The target is a uracil-DNA glycosylase-like domain-containing protein from Ktedonobacterales.

Target sequence: MRILQPKVVLLVGTMAIEAFCGKIKLEDCIGSYIDADGTLFLPLPHPSGVSRWLNDPAHKKLHQRALMLLADWRNRYNL

Starting nanobody, numbered sequentially along the chain: EVQLVESGGGLVQAGGSLRLSCAASGFTDSIRITYWYRQAPGKEREWVAAINRHGRINYADSVKGRFTISRDNSKNTVYLQMNSLKPEDTAVYYCNVLLLDSDLRLRPYWGQGTQVTVSS

Predicted complex (target, then binder):
Amino acid sequence: MRILQPKVVLLVGTMAIEAFCGKIKLEDCIGSYIDADGTLFLPLPHPSGVSRWLNDPAHKKLHQRALMLLADWRNRYNL
Amino acid sequence: EVQLVESGGGLVQAGGSLRLSCAASGFTDSIRITYWYRQAPGKEREWVAAINRHGRINYADSVKGRFTISRDNSKNTVYLQMNSLKPEDTAVYYCNVLLLDSDLRLRPYWGQGTQVTVSS
């Protein structure tokens, strides 16, 4: 049995997300992740603009999903 | 297995039009976004257009007003209508989709590409 410890990279804000994922809206990637060769990439909204983006209840759900993914990975992989 | 098949490329004179298609099959996950990219010989692949699951559309500045992306959800097919074609539009055109699976993973899939050649 092998136990793998993936790297986790946070893509914070539109510039970081677009540099990695291409032209994409936050609503299409927040709440999901990308696995590239065992590295987990998690898109997140930038803290400076997050309150405006979170005014939409659907965006609040996406953001909570992203935080739940991160919490699950921290527990699963001892991060 | 996931398959993306581009079609509609060919040789056309400057000022002409082509309509590219990207037909997607072999998946149960949802398509989050579809992109068109292109790559000219000796150049890096460049983004051309995108349409997301809600129908929001974006274009690269170099193609705005000439290219139109559209989607037929009943056929899982995305189109790129290319009008007023220029020799600098000559490239291999690729579709790229991001699928969201049940584990919330976005998976990229690429087609094989279709050649577009615009003669002067």

All structures and binding effects here are computed rather than measured.

The first variant changes binder Leu104 to Ile in CDR3, where leucine hydrogen-bonds backbone to backbone with target Tyr33 and packs against target Arg65 and Leu69. It is predicted to outperform the starting design and becomes the parent sequence. Isoleucine keeps the bond and the Leu69 contact, trading Arg65 for Tyr33. Its β-branched side chain may suit pairing with the target's strand.

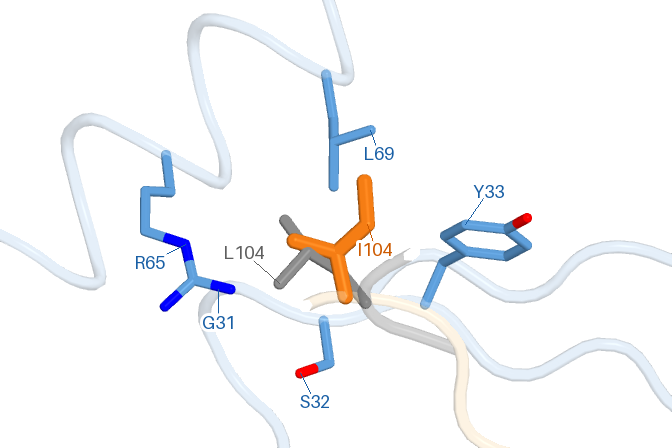
Leu104 to Ile near target Tyr33, Arg65 and Leu69, with the old side chain gray, the new one orange and target residues blue. In every panel, a dashed line is a polar contact in that particular model; the discussion ignores those that don't recur across predictions.

Binder Ile33 to Val, in CDR1, is paired with Ile57 to Thr, in CDR2. Ile33 rests on target Ile24, while Ile57 has no lasting target contact. In the predictions the pair beats the parent sequence, and both edits are kept. Valine still reaches Ile24, Thr57 stays clear, and binder Tyr35 regains packing on target Lys23. These small shifts do not reveal which edit helps.

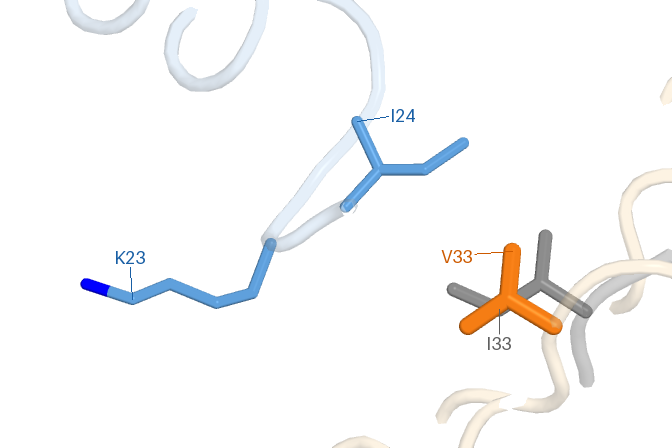
Ile33 to Val beside target Lys23 and Ile24.

Arg53 to Lys and Asn58 to Val alter CDR2 residues that, respectively, form a salt bridge with target Asp28 and lie against target Lys23. Versus the parent sequence, this variant is predicted to bind worse and is dropped. Valine still meets Lys23, but the new lysine only grazes Asp28. The lost bridge is a plausible cost, though neither edit is tested alone.

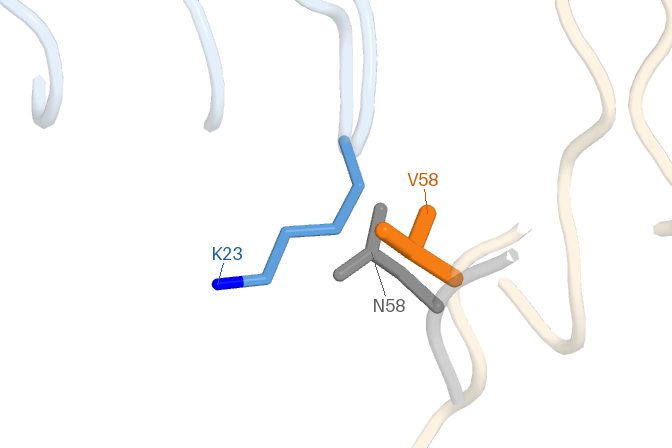
Asn58 to Val beside target Lys23.

Leu100 to Ile changes a CDR3 residue that only brushes target Ser32. Carrying it, the binder is expected to bind far worse than the parent sequence, so leucine stays. Isoleucine lightly touches target Ser32 and Arg65, while binder Arg32 and Tyr35 lose hydrogen bonds to the backbone of target Asp28 and Cys21. Branching here may reshape the loop and shift the wider interface.

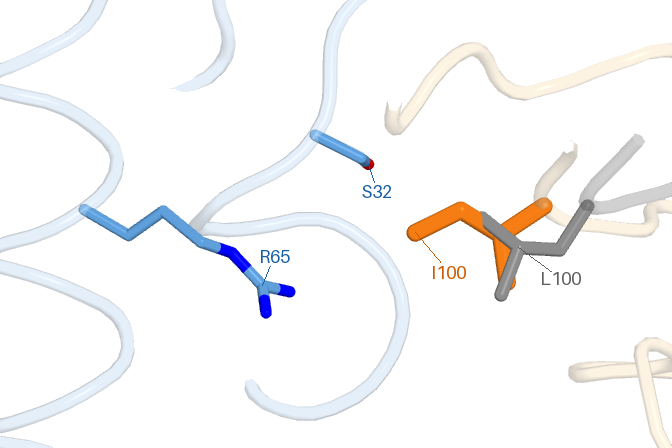
Leu100 to Ile near target Ser32 and Arg65.

Asn58 to Asp comes with Arg105 to Thr. Asn58 contacts target Lys23, and Arg105, in CDR3, lies across target Tyr33 and Asp35. The pair is likely detrimental to predicted binding and is discarded. Aspartate gains a salt bridge with Lys23, and threonine hydrogen-bonds to Tyr33 but no longer reaches Asp35. The new bonds may not repay the loss of a long, positive side chain beside that acid.

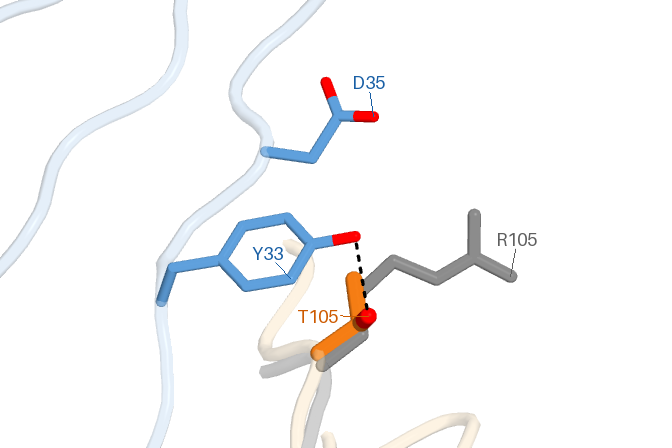
Arg105 to Thr beside target Tyr33 and Asp35.

Ile104 to Val, Arg105 to His and Pro108 to Ser all fall in CDR3. The original residues cover target Tyr33 and Leu69, Tyr33 and Asp35, and Ala36, respectively. The edits are expected to lower affinity greatly and are rejected. No reliable bound structure emerges, so contacts cannot explain the result.

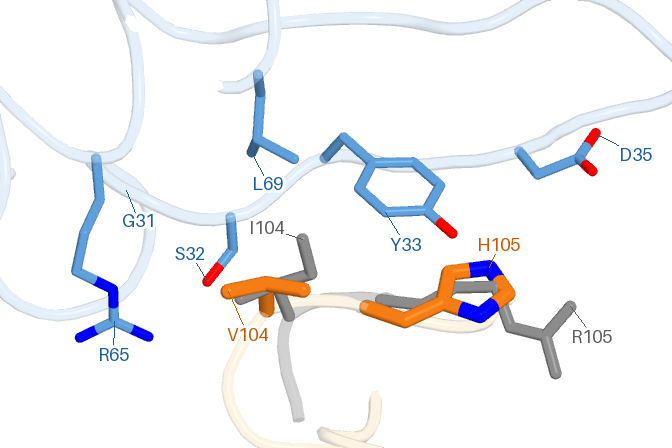
Ile104 to Val and Arg105 to His near target Tyr33, Asp35, Arg65 and Leu69.

Tyr35 to His accompanies Arg56 to Ser. In CDR1, Tyr35 hydrogen-bonds to the backbone of target Cys21 and Lys23 and packs on Gly22 and Lys23; in CDR2, Arg56 sits near target Lys25. This binder is predicted to outperform the parent sequence and replaces it. Histidine preserves both bonds with a smaller ring, and serine just skims Lys25. Relief of repulsion between positive charges may contribute, though the edits are not separated.

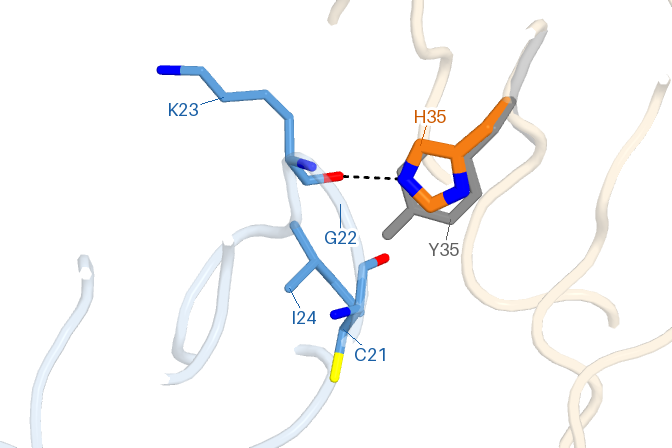
Tyr35 to His beside target Cys21, Gly22, Lys23 and Ile24.

Leu98 to Thr and Arg107 to His replace CDR3 residues that lightly touch target Ile24 and Ile34, and pack against target Asp35, respectively. The variant's computed standing is far below the parent sequence, which is retained. Neither new residue holds a target contact, and binder Leu106 loses its backbone bond to Asp35. The shorter side chains may let CDR3 peel away from the strand.

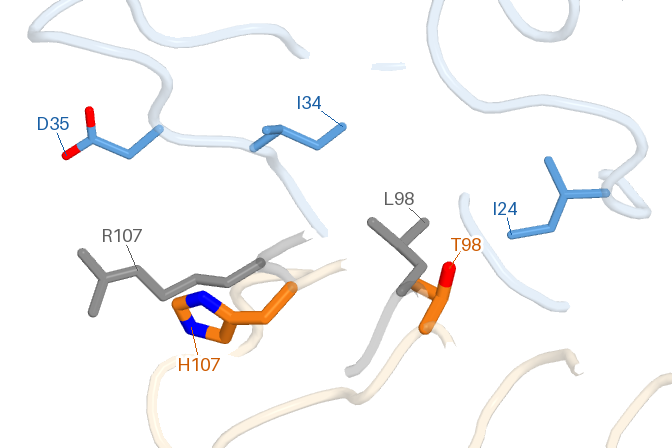
Leu98 to Thr and Arg107 to His near target Ile24, Ile34 and Asp35.

Ile104 to Thr and Arg105 to Ile change neighbors that both touch target Tyr33, with the first also reaching Leu69 and the second Asp35. Versus the parent sequence, predicted binding is much worse, and neither edit is kept. Both still contact Tyr33, but the Leu69 and Asp35 contacts vanish. Threonine has isoleucine's branching with less nonpolar surface, so branching alone may not be enough at binder position 104.

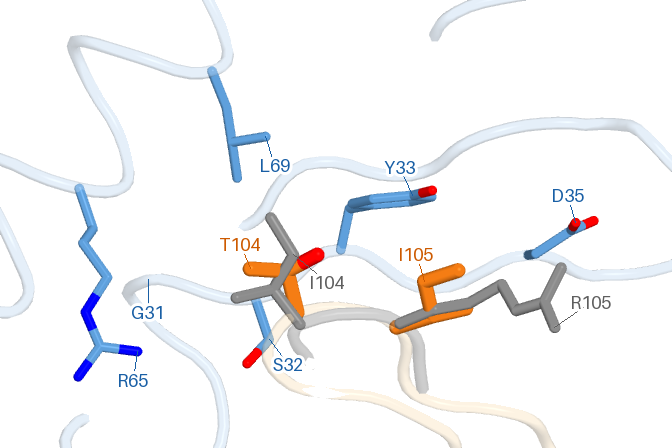
Ile104 to Thr and Arg105 to Ile near target Tyr33, Asp35 and Leu69.

His35 to Tyr is combined with Arg105 to Gly. The histidine bonds to the backbone of target Cys21 and Lys23, and the arginine covers target Tyr33 and Asp35. With these edits, the binder is predicted to bind far worse than the parent sequence, which stands. The complex cannot be modelled with confidence. Since earlier parent sequences carry Tyr35, suspicion falls on glycine, which removes a side chain and adds flexibility.

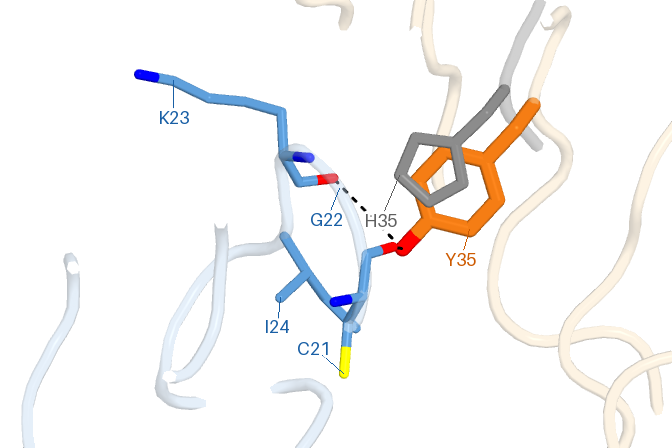
His35 to Tyr beside target Cys21, Gly22 and Lys23.

Arg32 to Leu, Ser56 to Pro and Ile104 to Tyr span all three CDRs. Arg32 packs on target Asp28 and bonds to its backbone, Ser56 skims target Lys25, and Ile104 contacts target Tyr33 and Leu69. The set is predicted to be strongly detrimental and is dropped. Leucine touches target Ile24 and Asp28 without the bond, and proline rests on Lys25. Tyrosine lies against target Ser32 and Arg65 rather than Leu69, suggesting that a ring fits poorly there.

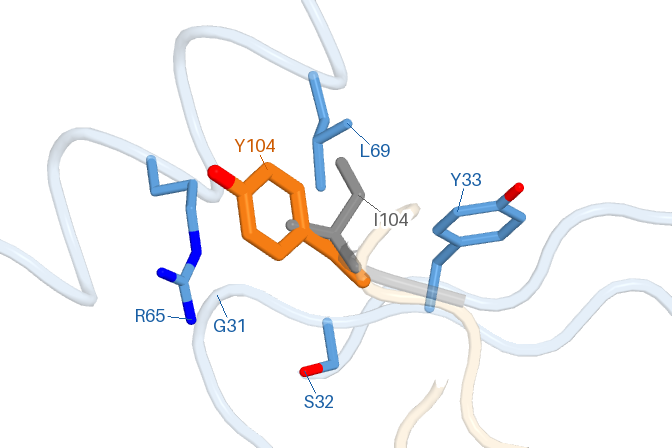
Ile104 to Tyr near target Ser32, Tyr33, Arg65 and Leu69.

Arg32 to Ser, Arg53 to Tyr and Ile104 to Val replace both arginines that engage target Asp28, along with the isoleucine on target Tyr33 and Leu69. They are expected to reduce affinity sharply and are not adopted. Serine keeps the bond to Asp28's backbone and valine still reaches Leu69, but Tyr53 loses contact with the target. Removing positive charge around Asp28 may be costly, and binder Leu106 also loses its bond to target Asp35.

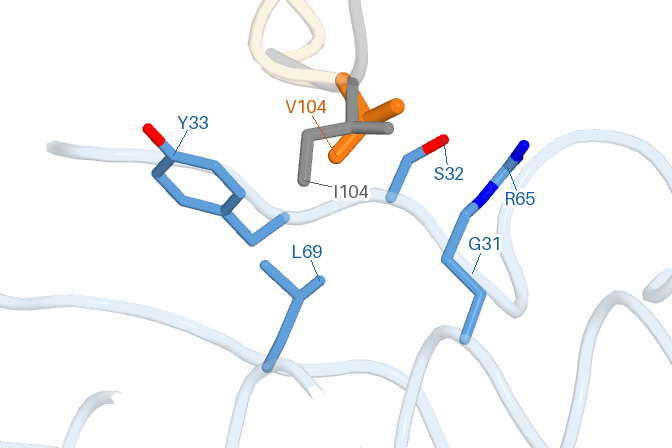
Ile104 to Val near target Ser32, Tyr33, Arg65 and Leu69.

Leu98 to Pro and Arg105 to Glu alter the residue brushing target Ile24 and Ile34 and the one spanning target Tyr33 and Asp35. This binder is predicted to fall far short of the parent sequence and is set aside. It has no dependable bound arrangement. Proline could distort the base of CDR3, and glutamate could repel Asp35, but both ideas remain conjecture.

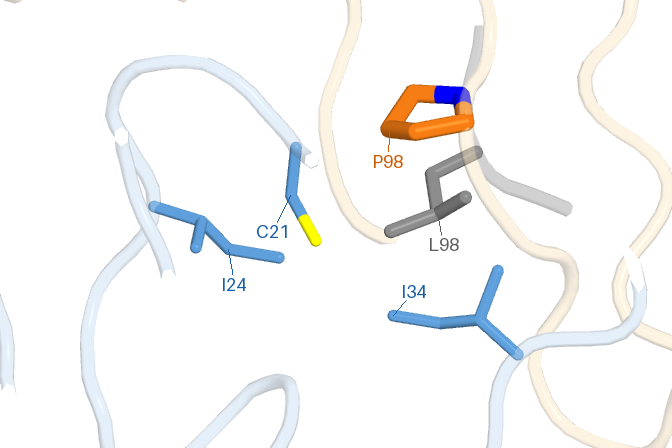
Leu98 to Pro, laid onto the earlier design's pose, near target Cys21, Ile24 and Ile34.

Arg32 to Tyr, Ser56 to Thr and Ile104 to Phe change the residues facing target Asp28, Lys25, and Tyr33 and Leu69, respectively. The modelled variant trails the parent sequence by a wide margin and is discarded. The first two positions keep their contacts, but phenylalanine, like tyrosine, misses Leu69, and binder Arg53 loses its salt bridge with Asp28. Either loss could matter.

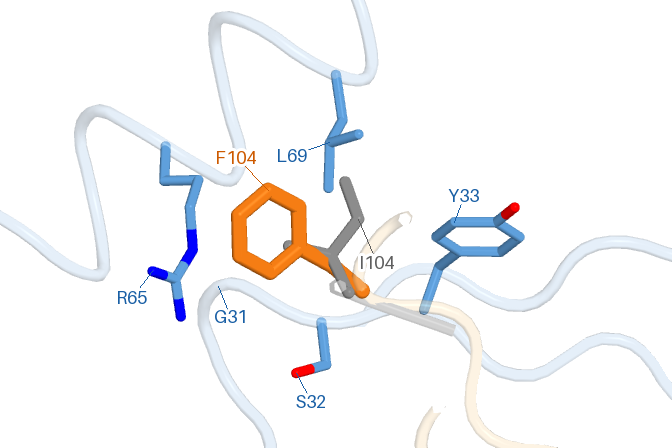
Ile104 to Phe near target Ser32, Tyr33, Arg65 and Leu69.

His35 to Asn, Asn52 to Arg and Asp101 to Leu make one edit in each CDR. His35 bonds to the backbone of target Cys21 and Lys23, Asn52 grazes target Lys25 and Asp28, and Asp101 has no steady partner. Versus the parent sequence, the variant is predicted to bind better and takes its place. Asn35 retains both bonds, and Leu101 remains off the target. Arg52 bonds to the backbone of Lys23 and packs along Lys23 and Lys25, which may outweigh the like charge nearby. No single edit can be credited.

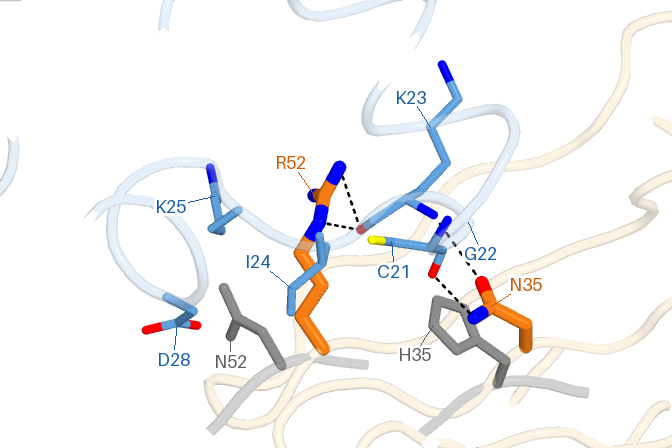
His35 to Asn and Asn52 to Arg near target Cys21, Gly22, Lys23, Lys25 and Asp28.

Asn35 to Tyr, Arg52 to Asn and Ile104 to Pro replace residues that bond to the backbone of target Cys21 and Lys23, Lys23, and Tyr33, respectively. Carrying them, the binder is expected to bind far worse than the parent sequence, which is unchanged. No trustworthy complex is obtained. The first two edits restore earlier residues, so proline is the likelier problem, as it lacks the backbone NH used in strand pairing.

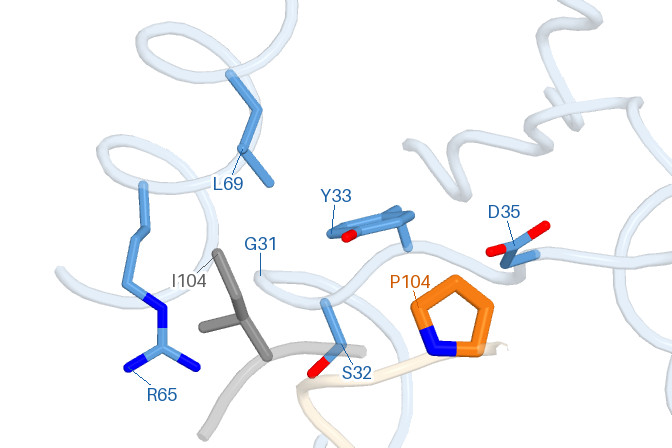
Ile104 to Pro, laid onto the earlier design's pose, near target Tyr33, Arg65 and Leu69.

Leu98 to Arg is paired with Ile104 to Leu. Leu98 now packs against target Cys21 and Ile34, and Ile104 against target Tyr33 and Leu69. The pair is likely very detrimental to predicted binding and is rejected. Arginine bonds to the backbone of target Phe20 but leaves Ile34, and binder Leu106 loses target Ser32 and Ile34. Leu104 keeps its predecessor's contacts and adds target Arg65. A charge may disrupt this nonpolar patch, although reversing the first edit could also contribute.

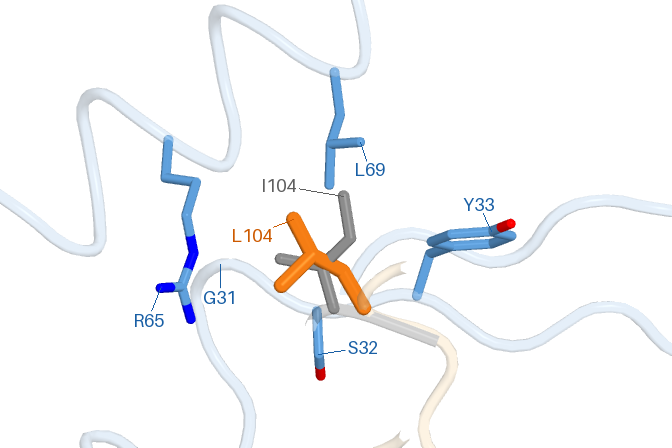
Ile104 to Leu near target Tyr33, Arg65 and Leu69.

The best design overall is the parent sequence carrying Val33, Asn35, Arg52, Ser56, Thr57, Leu101 and Ile104. It is predicted to bind far better than the starting nanobody, with a confidently modelled interface.

Final sequence: EVQLVESGGGLVQAGGSLRLSCAASGFTDSIRVTNWYRQAPGKEREWVAAIRRHGSTNYADSVKGRFTISRDNSKNTVYLQMNSLKPEDTAVYYCNVLLLLSDIRLRPYWGQGTQVTVSS

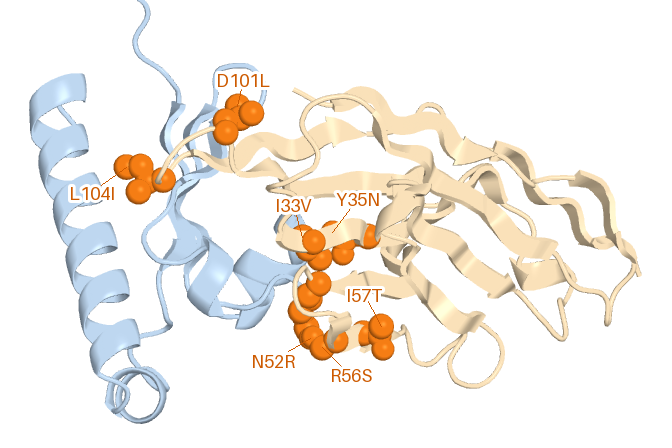
The whole final complex, with the target pale blue, the binder pale orange and side chains that differ from the start as orange spheres.

The predictions favor a CDR3 that pairs with the target's strand from Tyr33 to Asp35 through the backbone of binder positions 104 and 106. They prefer isoleucine at 104, reaching target Leu69, leucines at 98 and 106 against target Ile34, and leucine at 100. The favored designs keep Arg105 and Arg107 beside target Asp35, and Arg32 and Arg53 beside target Asp28. The target's backbone from Cys21 to Lys23 is well served by a compact hydrogen-bonding side chain at binder position 35 and arginine at 52, with a small neutral residue at 56 near target Lys25.

The predictions disfavor variants with aromatic, polar or proline residues at binder position 104, any tested replacement for Leu98 or Arg105, or the loss of arginines facing the target's aspartates. Most of that evidence comes from combined edits, and only isoleucine over leucine at 104 and leucine over isoleucine at 100 are tested alone.